Student: How can a binder grip a surface where greasy and aromatic side chains lie among charged ones? That is the problem at this site on thioredoxin 1 from Oceanidesulfovibrio.

The target sequence is: MMQNTTTTVCQDTIEASTGTLLVGFLGTSYAMSVQAMDVEWLCRNRLEFLPVCGEPSLYSSYSVRGLPTYVLFENGKEVGRHLGRLDADALDSLLEAVFGVLKCQ

The starting minibinder, 87 residues long, is: SEEEKKKAVEEIEKILEELEKEDPEELKEPKGPAKRMIERFKEADEKMLKRKAEDIKMFIKYAKEDGKEIFAKFLERALEILEKFLQ

Predicted starting complex, target first:
């Protein structure tokens, strides 16, 4: 059984993060896996992205009520979130809401 | 090393191309996202690549569950290459 290592590693990674981290709480589907690859690209040269798939215990720990939900952490502390699919405009809006006018686009 | 990472990433790119020839219909949808993920690997350090290897393990599971056998095969071979590089 491999349940404990994935959940613990993800939570430890979030809590120990220094800097900006975007966590994607994703459903257990091929379609959401493919979406995660695109979000990884959107985050290039801007911030780290960590997809979390199928970890219900983490959903309650971070008050995730729907999937996908993207939560932005700064130095291990939640500073913003986005509910639903994340495209480039949504990522820009999230970053702007949290950090003010960041690098456009 | 950066040279070893570059060779690993190039091998993964070739595998995607080979599998696309084998089943172009199944890979039509995910090949764009997969190419973008591979490009991101070029910029990632080893710590980040270890995290991405763990992500790929989950993606393999979901691809298989949804019947995407060729894409799961791509992911399995990519994971093998990444894990060898990261040893």
């Amino acid at each position: 059984m491999m349940q404990n290592t994935t959940t613990t590693v993800c939570q430890d990674t979030i809590e120990a993060s220094t800097g900006t981290l975007l966590v994607g709480f994703l459903g257990t589907s091929y379609a959401m896996s493919v979406q995660a690859m695109d979000v990884e690209w959107l985050c290039r040269n801007r911030l780290e992205f960590l997809p979390v798939c199928g970890e219900p215990s983490l959903y309650s720990s971070y008050s995730v009520r729907g999937l996908p939900t993207y939560v932005l952490f700064e130095n291990g502390k939640e500073v913003g979130r986005h509910l639903g699919r994340l495209d480039a405009d949504a990522l820009d809006s999230l970053l702007e809401a949290v950090f003010g006018v960041l690098k456009c686009q | 090393s950066e040279e070893e990472k570059k060779k690993a990433v190039e091998e993964i790119e070739k595998i995607l191309e080979e599998l696309e020839k084998e089943d172009p219909e199944e890979l039509k949808e995910p090949k764009g996202p997969a190419k973008r993920m591979i490009e991101r690997f070029k910029e990632a350090d080893e710590k980040m690549l270890k995290r991405k290897a763990e992500d790929i393990k989950m993606f393999i599971k979901y691809a298989k569950e949804d019947g995407k056998e060729i894409f799961a095969k791509f992911l399995e071979r990519a994971l093998e290459i990444l894990e060898k590089f990261l040893q």

Tutor: Covering nonpolar surface is generally favorable, but taking water away from a charge is costly unless a partner compensates. All structures and binding effects here are computed, and only experiments could confirm them. Each round alters the best design so far, called the reference. Residues belong to the binder unless marked as the target's.

Student: Round 1 is Glu29Arg + Lys68Phe. Glu29 grazes target Tyr30, and the loop residue Lys68 rests against it. What happens?

Tutor: Computed binding goes down, so the starting design remains the reference. The variant has no reliable placement on the target, which leaves the cause open.

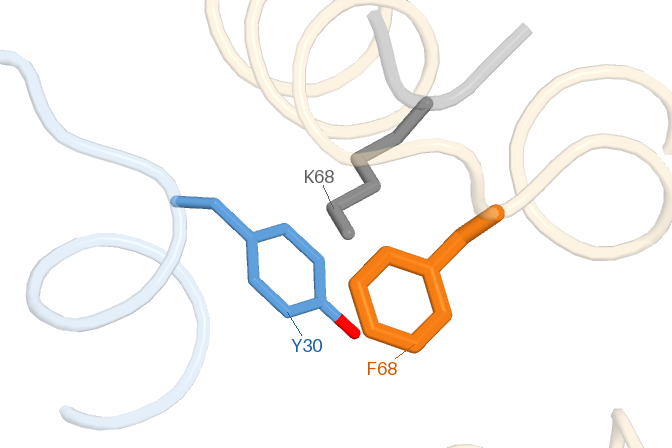
Lys68Phe beside target Tyr30, with the old side chain gray, the new one orange and target residues blue. The close-ups each come from a single predicted structure, whose polar contacts are dashed; only those that persist from model to model count as bonds in the text.

Student: Round 2 is Arg40Met + Phe59Ile. On helix 2, Arg40 forms a salt bridge with target Glu40 and touches target Arg44. On helix 3, Phe59 covers the target's Ser33, Ala36 and Met37.

Tutor: The modelled interaction gets stronger, and this becomes the reference. Met40 lies against the target's Glu40, Trp41 and Arg44, while Ile59 retains target Ser33 and Met37. The binder shifts, and Glu43 pairs with target Arg44. A flexible nonpolar chain may suit the tryptophan ring, though either substitution could be responsible.

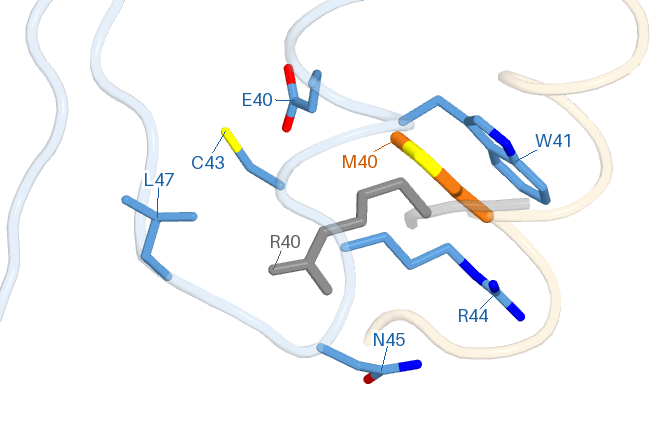
Arg40Met among the target's Glu40, Trp41 and Arg44.

Student: What about Lys52Asn + Lys68Leu in round 3? Lys52 bridges to target Glu40, and Lys68 touches target Tyr30.

Tutor: The pair is predicted to be neutral and is not kept. Asn52 trades the salt bridge for contact with target Met37, and Leu68 still meets target Tyr30. New contacts from Met48 to target Glu40 and Arg44 may offset the losses.

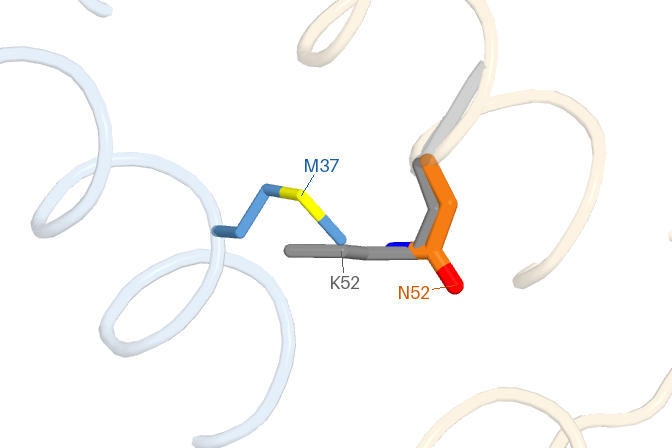
Lys52Asn near target Met37, with the old binder superimposed on the new pose.

Student: Round 4 is Ala34Leu + Met40Glu + Glu43Tyr + Asp55Arg. Ala34 hardly reaches target Met37, Met40 and Glu43 have the contacts gained in round 2, and Asp55 sits near the similarly charged target Glu40.

Tutor: Computed binding goes up, and all four are carried forward. Leu34 reaches target Met37 and Arg55 meets target Pro51, while Tyr43 has no stable partner. Glu40 hydrogen-bonds to the backbone of target Trp41 but lies near target Glu40. Better packing and removal of the Asp55 charge plausibly outweigh that new repulsion.

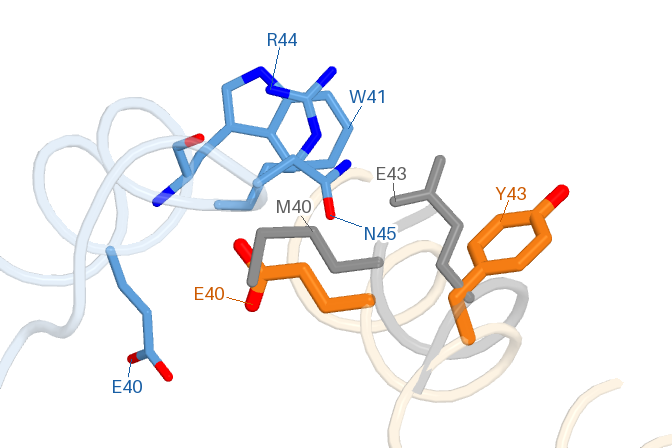
Met40Glu + Glu43Tyr with the target's Glu40, Trp41 and Arg44.

Student: Round 5 brings Arg36Gln + Lys50Ile + Ile59Tyr + Ala63Leu. Arg36 pairs with target Asp38 and leans on target Trp41. Lys50 has no regular contact, Ile59 touches target Ser33 and Met37, and Ala63 skims target Tyr30.

Tutor: The set is predicted to be strongly deleterious. No dependable complex emerges, but losing a salt bridge while crowding the interface with larger side chains could explain it.

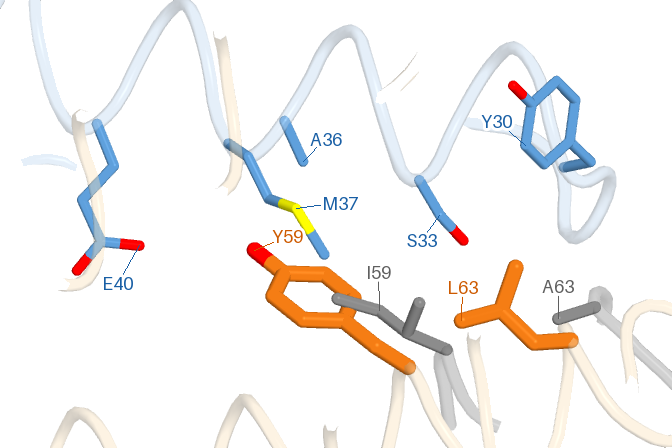
Ile59Tyr + Ala63Leu near the target's Tyr30, Ser33 and Met37.

Student: Round 6 is Val9Ile + Arg55Leu + Tyr62Phe + Asp66Glu. Val9 has no steady target partner, Arg55 touches target Pro51, and Tyr62 covers the target's Thr28, Ser29 and Cys53. Asp66 hydrogen-bonds to the backbone of target Tyr30.

Tutor: The modelled interaction gets much weaker. Phe62 and Glu66 preserve their predecessors' contacts, and Ile9 remains uninvolved. Leu55 loses target Pro51 and only brushes target Glu40. Removing a positive charge near that acid may hurt, although nothing isolates it.

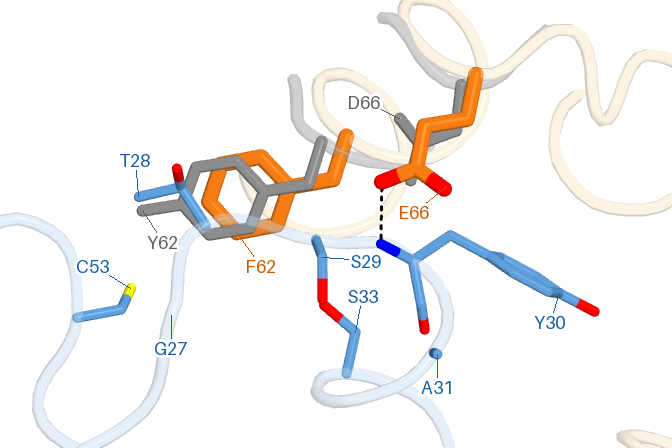
Tyr62Phe + Asp66Glu beside the target's Thr28, Ser29, Tyr30 and Cys53.

Student: Round 7 is Met37Phe + Glu40Met + Glu54Lys + Glu65Lys. Binder Met37 grazes target Met37, Glu40 sits by target Glu40 and Trp41, Glu54 has no lasting contact, and Glu65 brushes target Thr28.

Tutor: This combination is predicted to be beneficial and becomes the reference. Phe37 presses against target Met37, and Met40 against target Glu40 and Trp41. Lys65 hydrogen-bonds to target Thr28, including its backbone, while Lys54 stays free. Fuller packing, these bonds and less repulsion probably contribute, even though Arg51 loses its salt bridge to target Glu48.

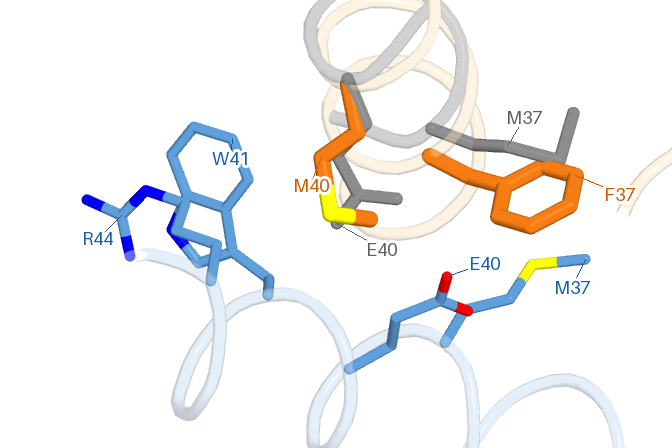
Glu40Met + Met37Phe with the target's Met37, Glu40 and Trp41.

Student: How does round 8, Arg55Lys + Tyr62Leu, fare? Arg55 now bridges to target Glu40 besides touching target Pro51, and Tyr62 still covers target Thr28, Ser29 and Cys53.

Tutor: Computed binding goes down sharply, with no trustworthy pose. Lysine keeps the charge, so arginine's reach, the aromatic ring at 62, or both may matter.

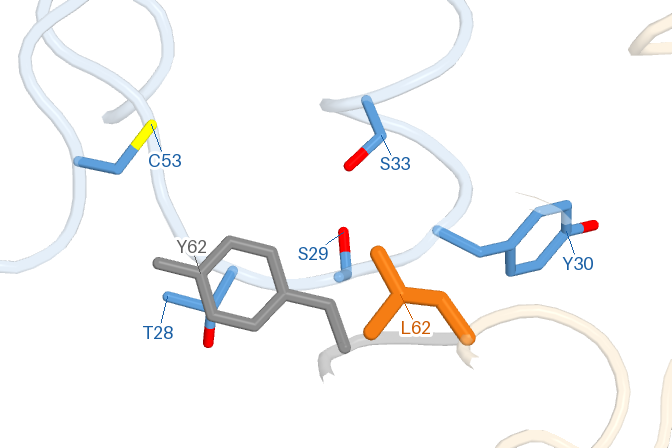
Tyr62Leu near the target's Thr28, Ser29 and Cys53.

Student: Round 9 is Arg36Tyr + Lys52His + Lys68Trp + Phe71Trp. Arg36 and Lys52 pair with target Asp38 and Glu40, respectively. Lys68 and Phe71 touch target Tyr30, and Phe71 also meets target Val34.

Tutor: The modelled interaction gets far weaker, and its geometry is uncertain. Two target acids presumably lose their positive partners, and the tryptophans may be too bulky.

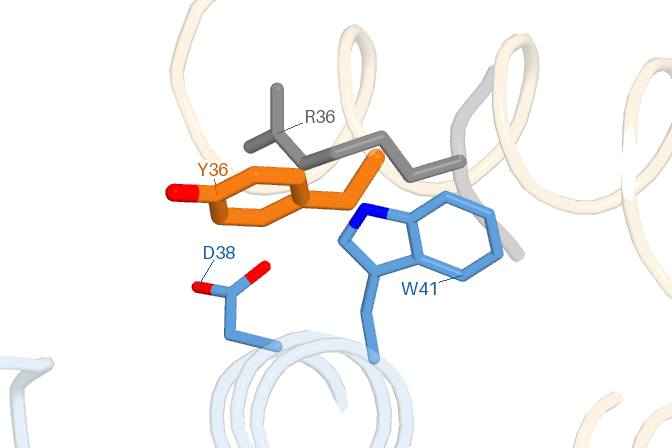
Arg36Tyr beside target Asp38 and Trp41.

Student: Round 10 combines Pro30Tyr + Met40Ala + Ala63Gln + Lys68Asn. Pro30 touches target Tyr30 and Val34, and Met40 touches target Glu40 and Trp41. Lys68 and, faintly, Ala63 meet target Tyr30.

Tutor: Together they are predicted to be highly deleterious. Without a credible pose, I can only suggest that alanine uncovers the target's tryptophan while the others disturb the fit around its tyrosine.

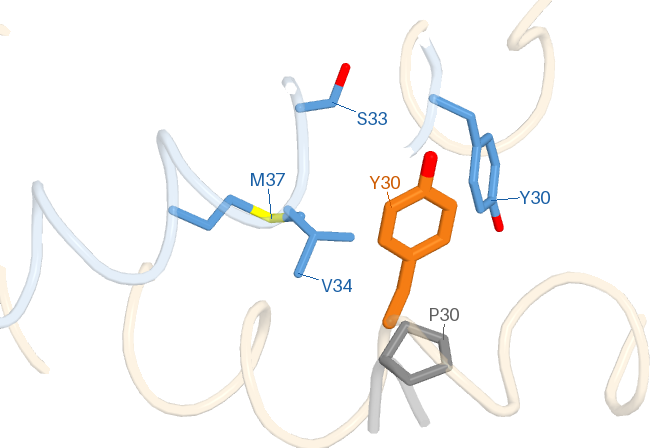
Pro30Tyr with the target's Tyr30, Val34 and Met37.

Student: Round 11 is Arg36Ala + Glu39Tyr + Tyr62Arg + Ala63Gly. Arg36 bridges to target Asp38 and, like Glu39, touches target Trp41. Tyr62 covers target Thr28, Ser29 and Cys53, and Ala63 skims target Tyr30.

Tutor: Computed binding goes down a long way. Ala36 and Tyr39 still touch target Trp41, and Arg62 keeps the tyrosine's neighbors, adding a hydrogen bond to target Ser33. However, the bridge to target Asp38 disappears, as do the bonds from Lys65 to target Thr28. Those losses may dominate, and glycine could also loosen helix 3.

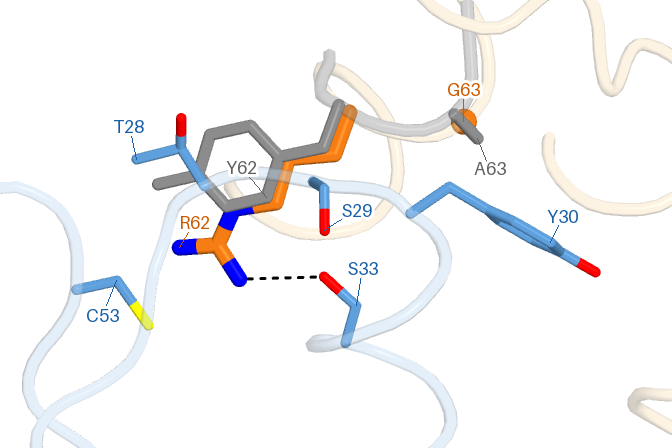
Tyr62Arg + Ala63Gly near the target's Thr28, Tyr30, Ser33 and Cys53.

Student: And round 12, Pro33Tyr + Ile59Leu + Tyr62His + Asp66Val? Pro33 nestles against target Val34, Met37 and Asp38, and Ile59 against target Ser33. Tyr62 lies by target Thr28, and Asp66 bonds to the backbone of target Tyr30.

Tutor: The modelled interaction gets much weaker, with no well-defined arrangement. Valine's side chain cannot make that hydrogen bond, and tyrosine may not fit where compact proline sits.

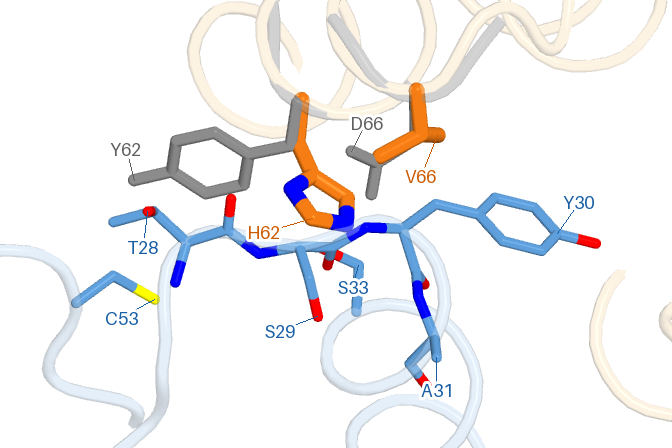
Tyr62His + Asp66Val by target Thr28, Tyr30 and Cys53, with the variant superimposed on the reference pose.

Student: Round 13 is Glu29Ile + Phe37Arg. In this reference, Glu29 hydrogen-bonds to target Tyr30, and Phe37 lies against target Met37.

Tutor: The pair is predicted to be severely deleterious. The new contacts are unresolved, but isoleucine removes a hydrogen-bonding group, and arginine probably makes a poor neighbor for the target's nonpolar methionine.

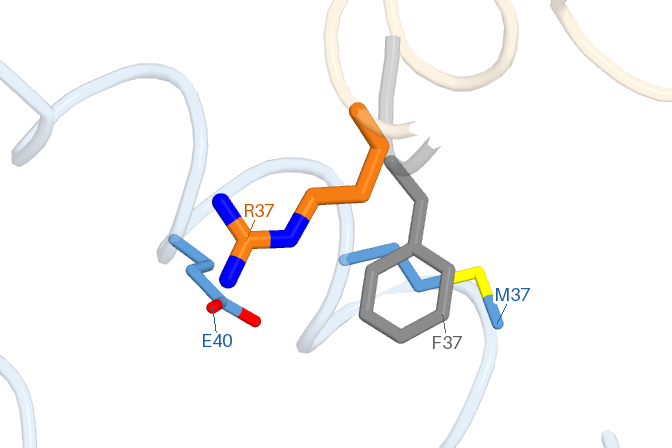
Phe37Arg near target Met37 and Glu40, with the variant overlaid on the reference pose.

Student: Round 14 is Pro30Ala + Leu34Val + Met40Arg + Lys52Tyr. Pro30 meets target Tyr30 and Val34, Leu34 meets target Met37, and Met40 covers target Trp41 and Glu40, the acid paired with Lys52.

Tutor: Computed binding goes down steeply. The binder shifts, leaving Ala30 scarcely touching and Val34 without a steady partner. Arg40 bridges to target Asp38 and Tyr52 meets target Met37, but Pro33 loses both of those residues. The new salt bridge apparently cannot repay the lost packing and the lost Lys52 pairing.

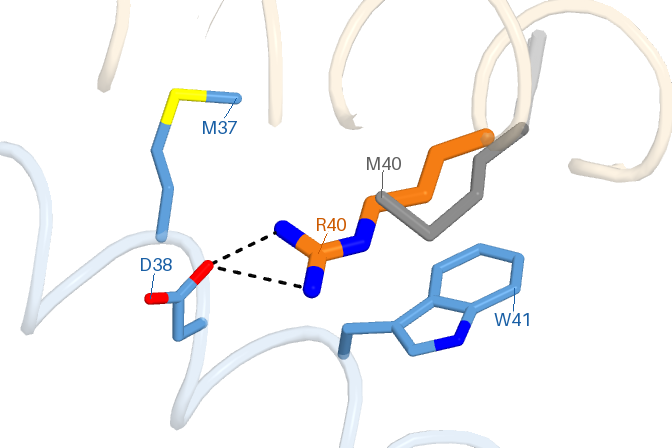
Met40Arg with target Met37, Asp38 and Trp41, the old binder overlaid on the new pose.

Student: Round 15 brings Phe37Ile + Tyr62Phe + Asp66Glu + Lys68Arg. Phe37 contacts target Met37, Tyr62 covers target Thr28, Ser29 and Cys53, and Asp66 and Lys68 meet target Tyr30.

Tutor: The modelled interaction gets far weaker, and the binder cannot be placed reliably. Tyr62Phe + Asp66Glu also appears in round 6, so these conservative substitutions may be less harmless than their contacts there suggest. Losing the Phe37 ring is another candidate.

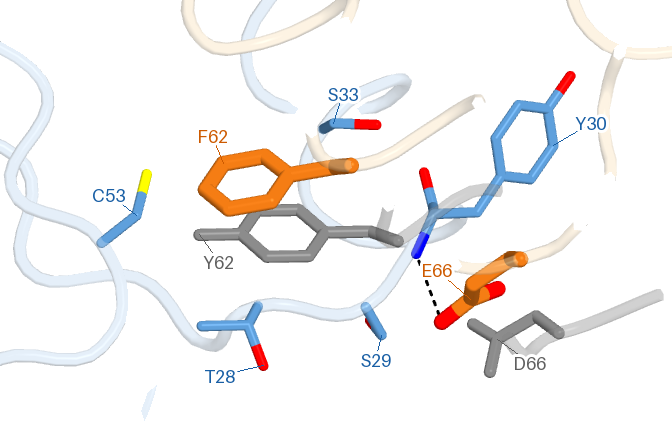
Tyr62Phe + Asp66Glu with the target's Thr28, Ser29, Tyr30 and Cys53.

Student: Round 16 is Leu34Val + Met40Arg + Ala53Val + Lys65Glu. Leu34 touches target Met37, Met40 touches target Glu40 and Trp41, Ala53 has no consistent contact, and Lys65 bonds to target Thr28.

Tutor: This is predicted to be strongly deleterious. Val34 still reaches target Met37, and Arg40 meets target Trp41 and bonds to the backbone of target Arg44. Val53 and Glu65 lack stable partners, and Asp66 loses its bond to target Tyr30. A looser hold on that target loop may contribute.

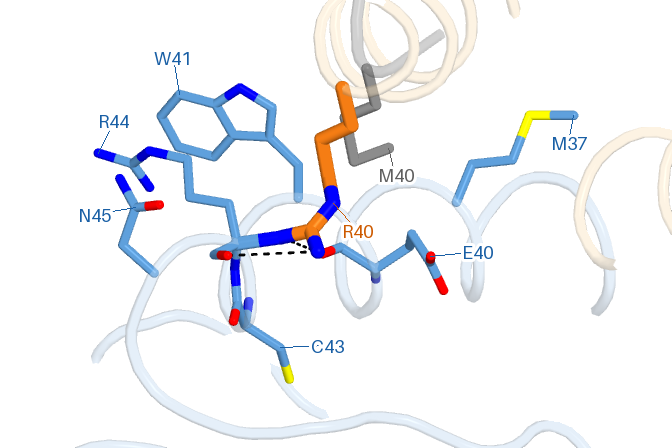
Met40Arg among the target's Glu40, Trp41 and Arg44.

Student: Round 17 takes Leu34Val + Met40Arg alone, again changing the residues against target Met37, Glu40 and Trp41.

Tutor: Computed binding goes down heavily, without a dependable pose. The pair therefore suffices for a large predicted loss, even without the accompanying substitutions of rounds 14 and 16. Shorter reach at 34 or positive charge near target Arg44 could be responsible.

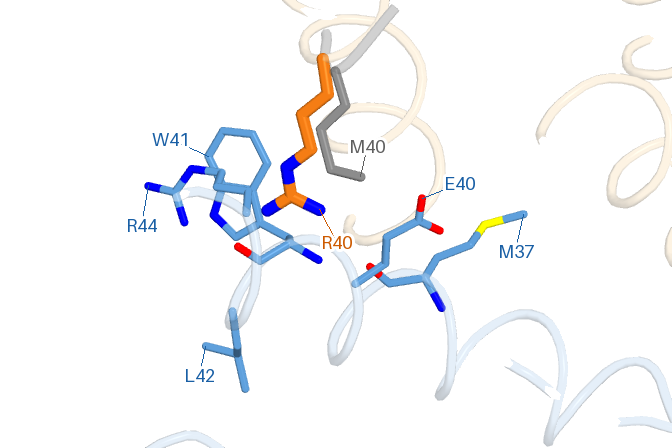
Met40Arg near target Glu40, Trp41 and Arg44, with the variant placed on the reference pose.

Student: Round 18 is Glu29Met + Pro33Val + Ile59Thr + Lys68Ile. Glu29 and Lys68 contact target Tyr30, Pro33 meets target Val34, Met37 and Asp38, and Ile59 touches target Ser33.

Tutor: The modelled interaction gets a great deal weaker. No clear structure shows why, although losing the Glu29 hydrogen bond and proline's particular shape are plausible costs.

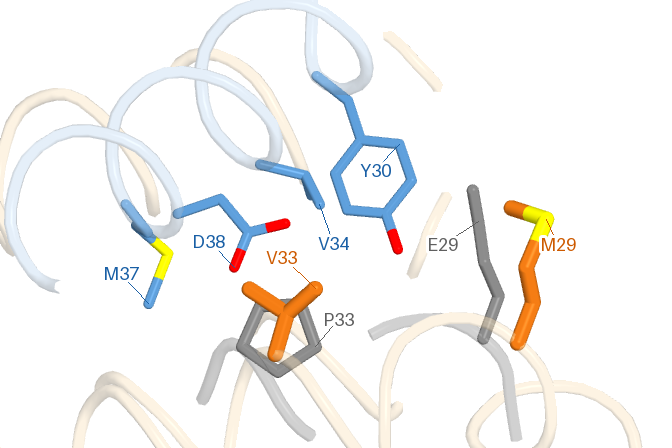
Pro33Val + Glu29Met beside the target's Tyr30, Val34, Met37 and Asp38.

Student: Round 19 is Phe37Leu + Met40Ala. Phe37 rests on target Met37, and Met40 on target Glu40 and Trp41.

Tutor: Computed binding goes down sharply. Leu37 only grazes target Met37, and Ala40 hardly reaches target Trp41. The binder shifts, and Pro30 and Pro33 both lose contacts. Since both replacements are nonpolar, size and shape seem to matter here too.

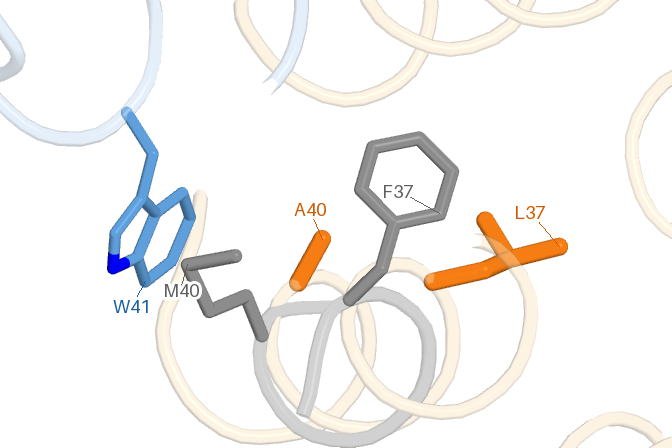
Met40Ala + Phe37Leu with target Trp41, the old binder superimposed on the new pose.

Student: Which design comes out best overall?

Tutor: The reference from round 7, which also builds on rounds 2 and 4. Its interface is confidently modelled, and its predicted binding is far stronger than the starting design's. The net change is Ala34Leu + Met37Phe + Arg40Met + Glu43Tyr + Glu54Lys + Asp55Arg + Phe59Ile + Glu65Lys.

Its sequence is: SEEEKKKAVEEIEKILEELEKEDPEELKEPKGPLKRFIEMFKYADEKMLKRKAKRIKMIIKYAKKDGKEIFAKFLERALEILEKFLQ

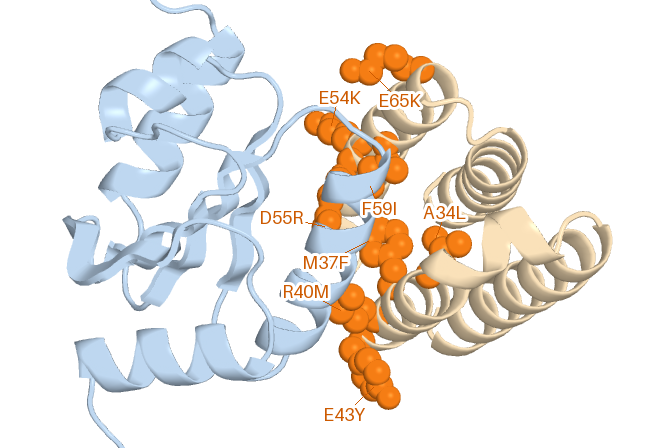
The whole final complex, with the target pale blue, the binder pale orange and side chains that differ from the start as orange spheres.

Student: So what does this target want from a binder?

Tutor: Every round changes several residues, so individual preferences are inferences. On helix 2, the predictions favor substantial nonpolar side chains: Leu34 and Phe37 against target Met37, and Met40 against target Trp41, with compact Pro30 and Pro33 beside target Val34. They also favor positive partners for the neighboring acids, namely Arg36 for target Asp38, and Lys52 and Arg55 for target Glu40, although Lys52 is replaced without net cost in one pairing.

Around the target's loop, they favor aromatic packing mixed with hydrogen bonds. Tyr62 covers target Thr28, Ser29 and Cys53, Lys65 bonds to target Thr28, and Ile59 sits by target Ser33. Glu29 and Asp66 bond to target Tyr30, while Lys68 and Phe71 rest against it.

The predictions disfavor combinations that shrink the nonpolar residues at 34, 37 and 40, return arginine to 40, remove Arg36, put large rings in place of the prolines, or replace Tyr62 and Asp66, even with close chemical relatives.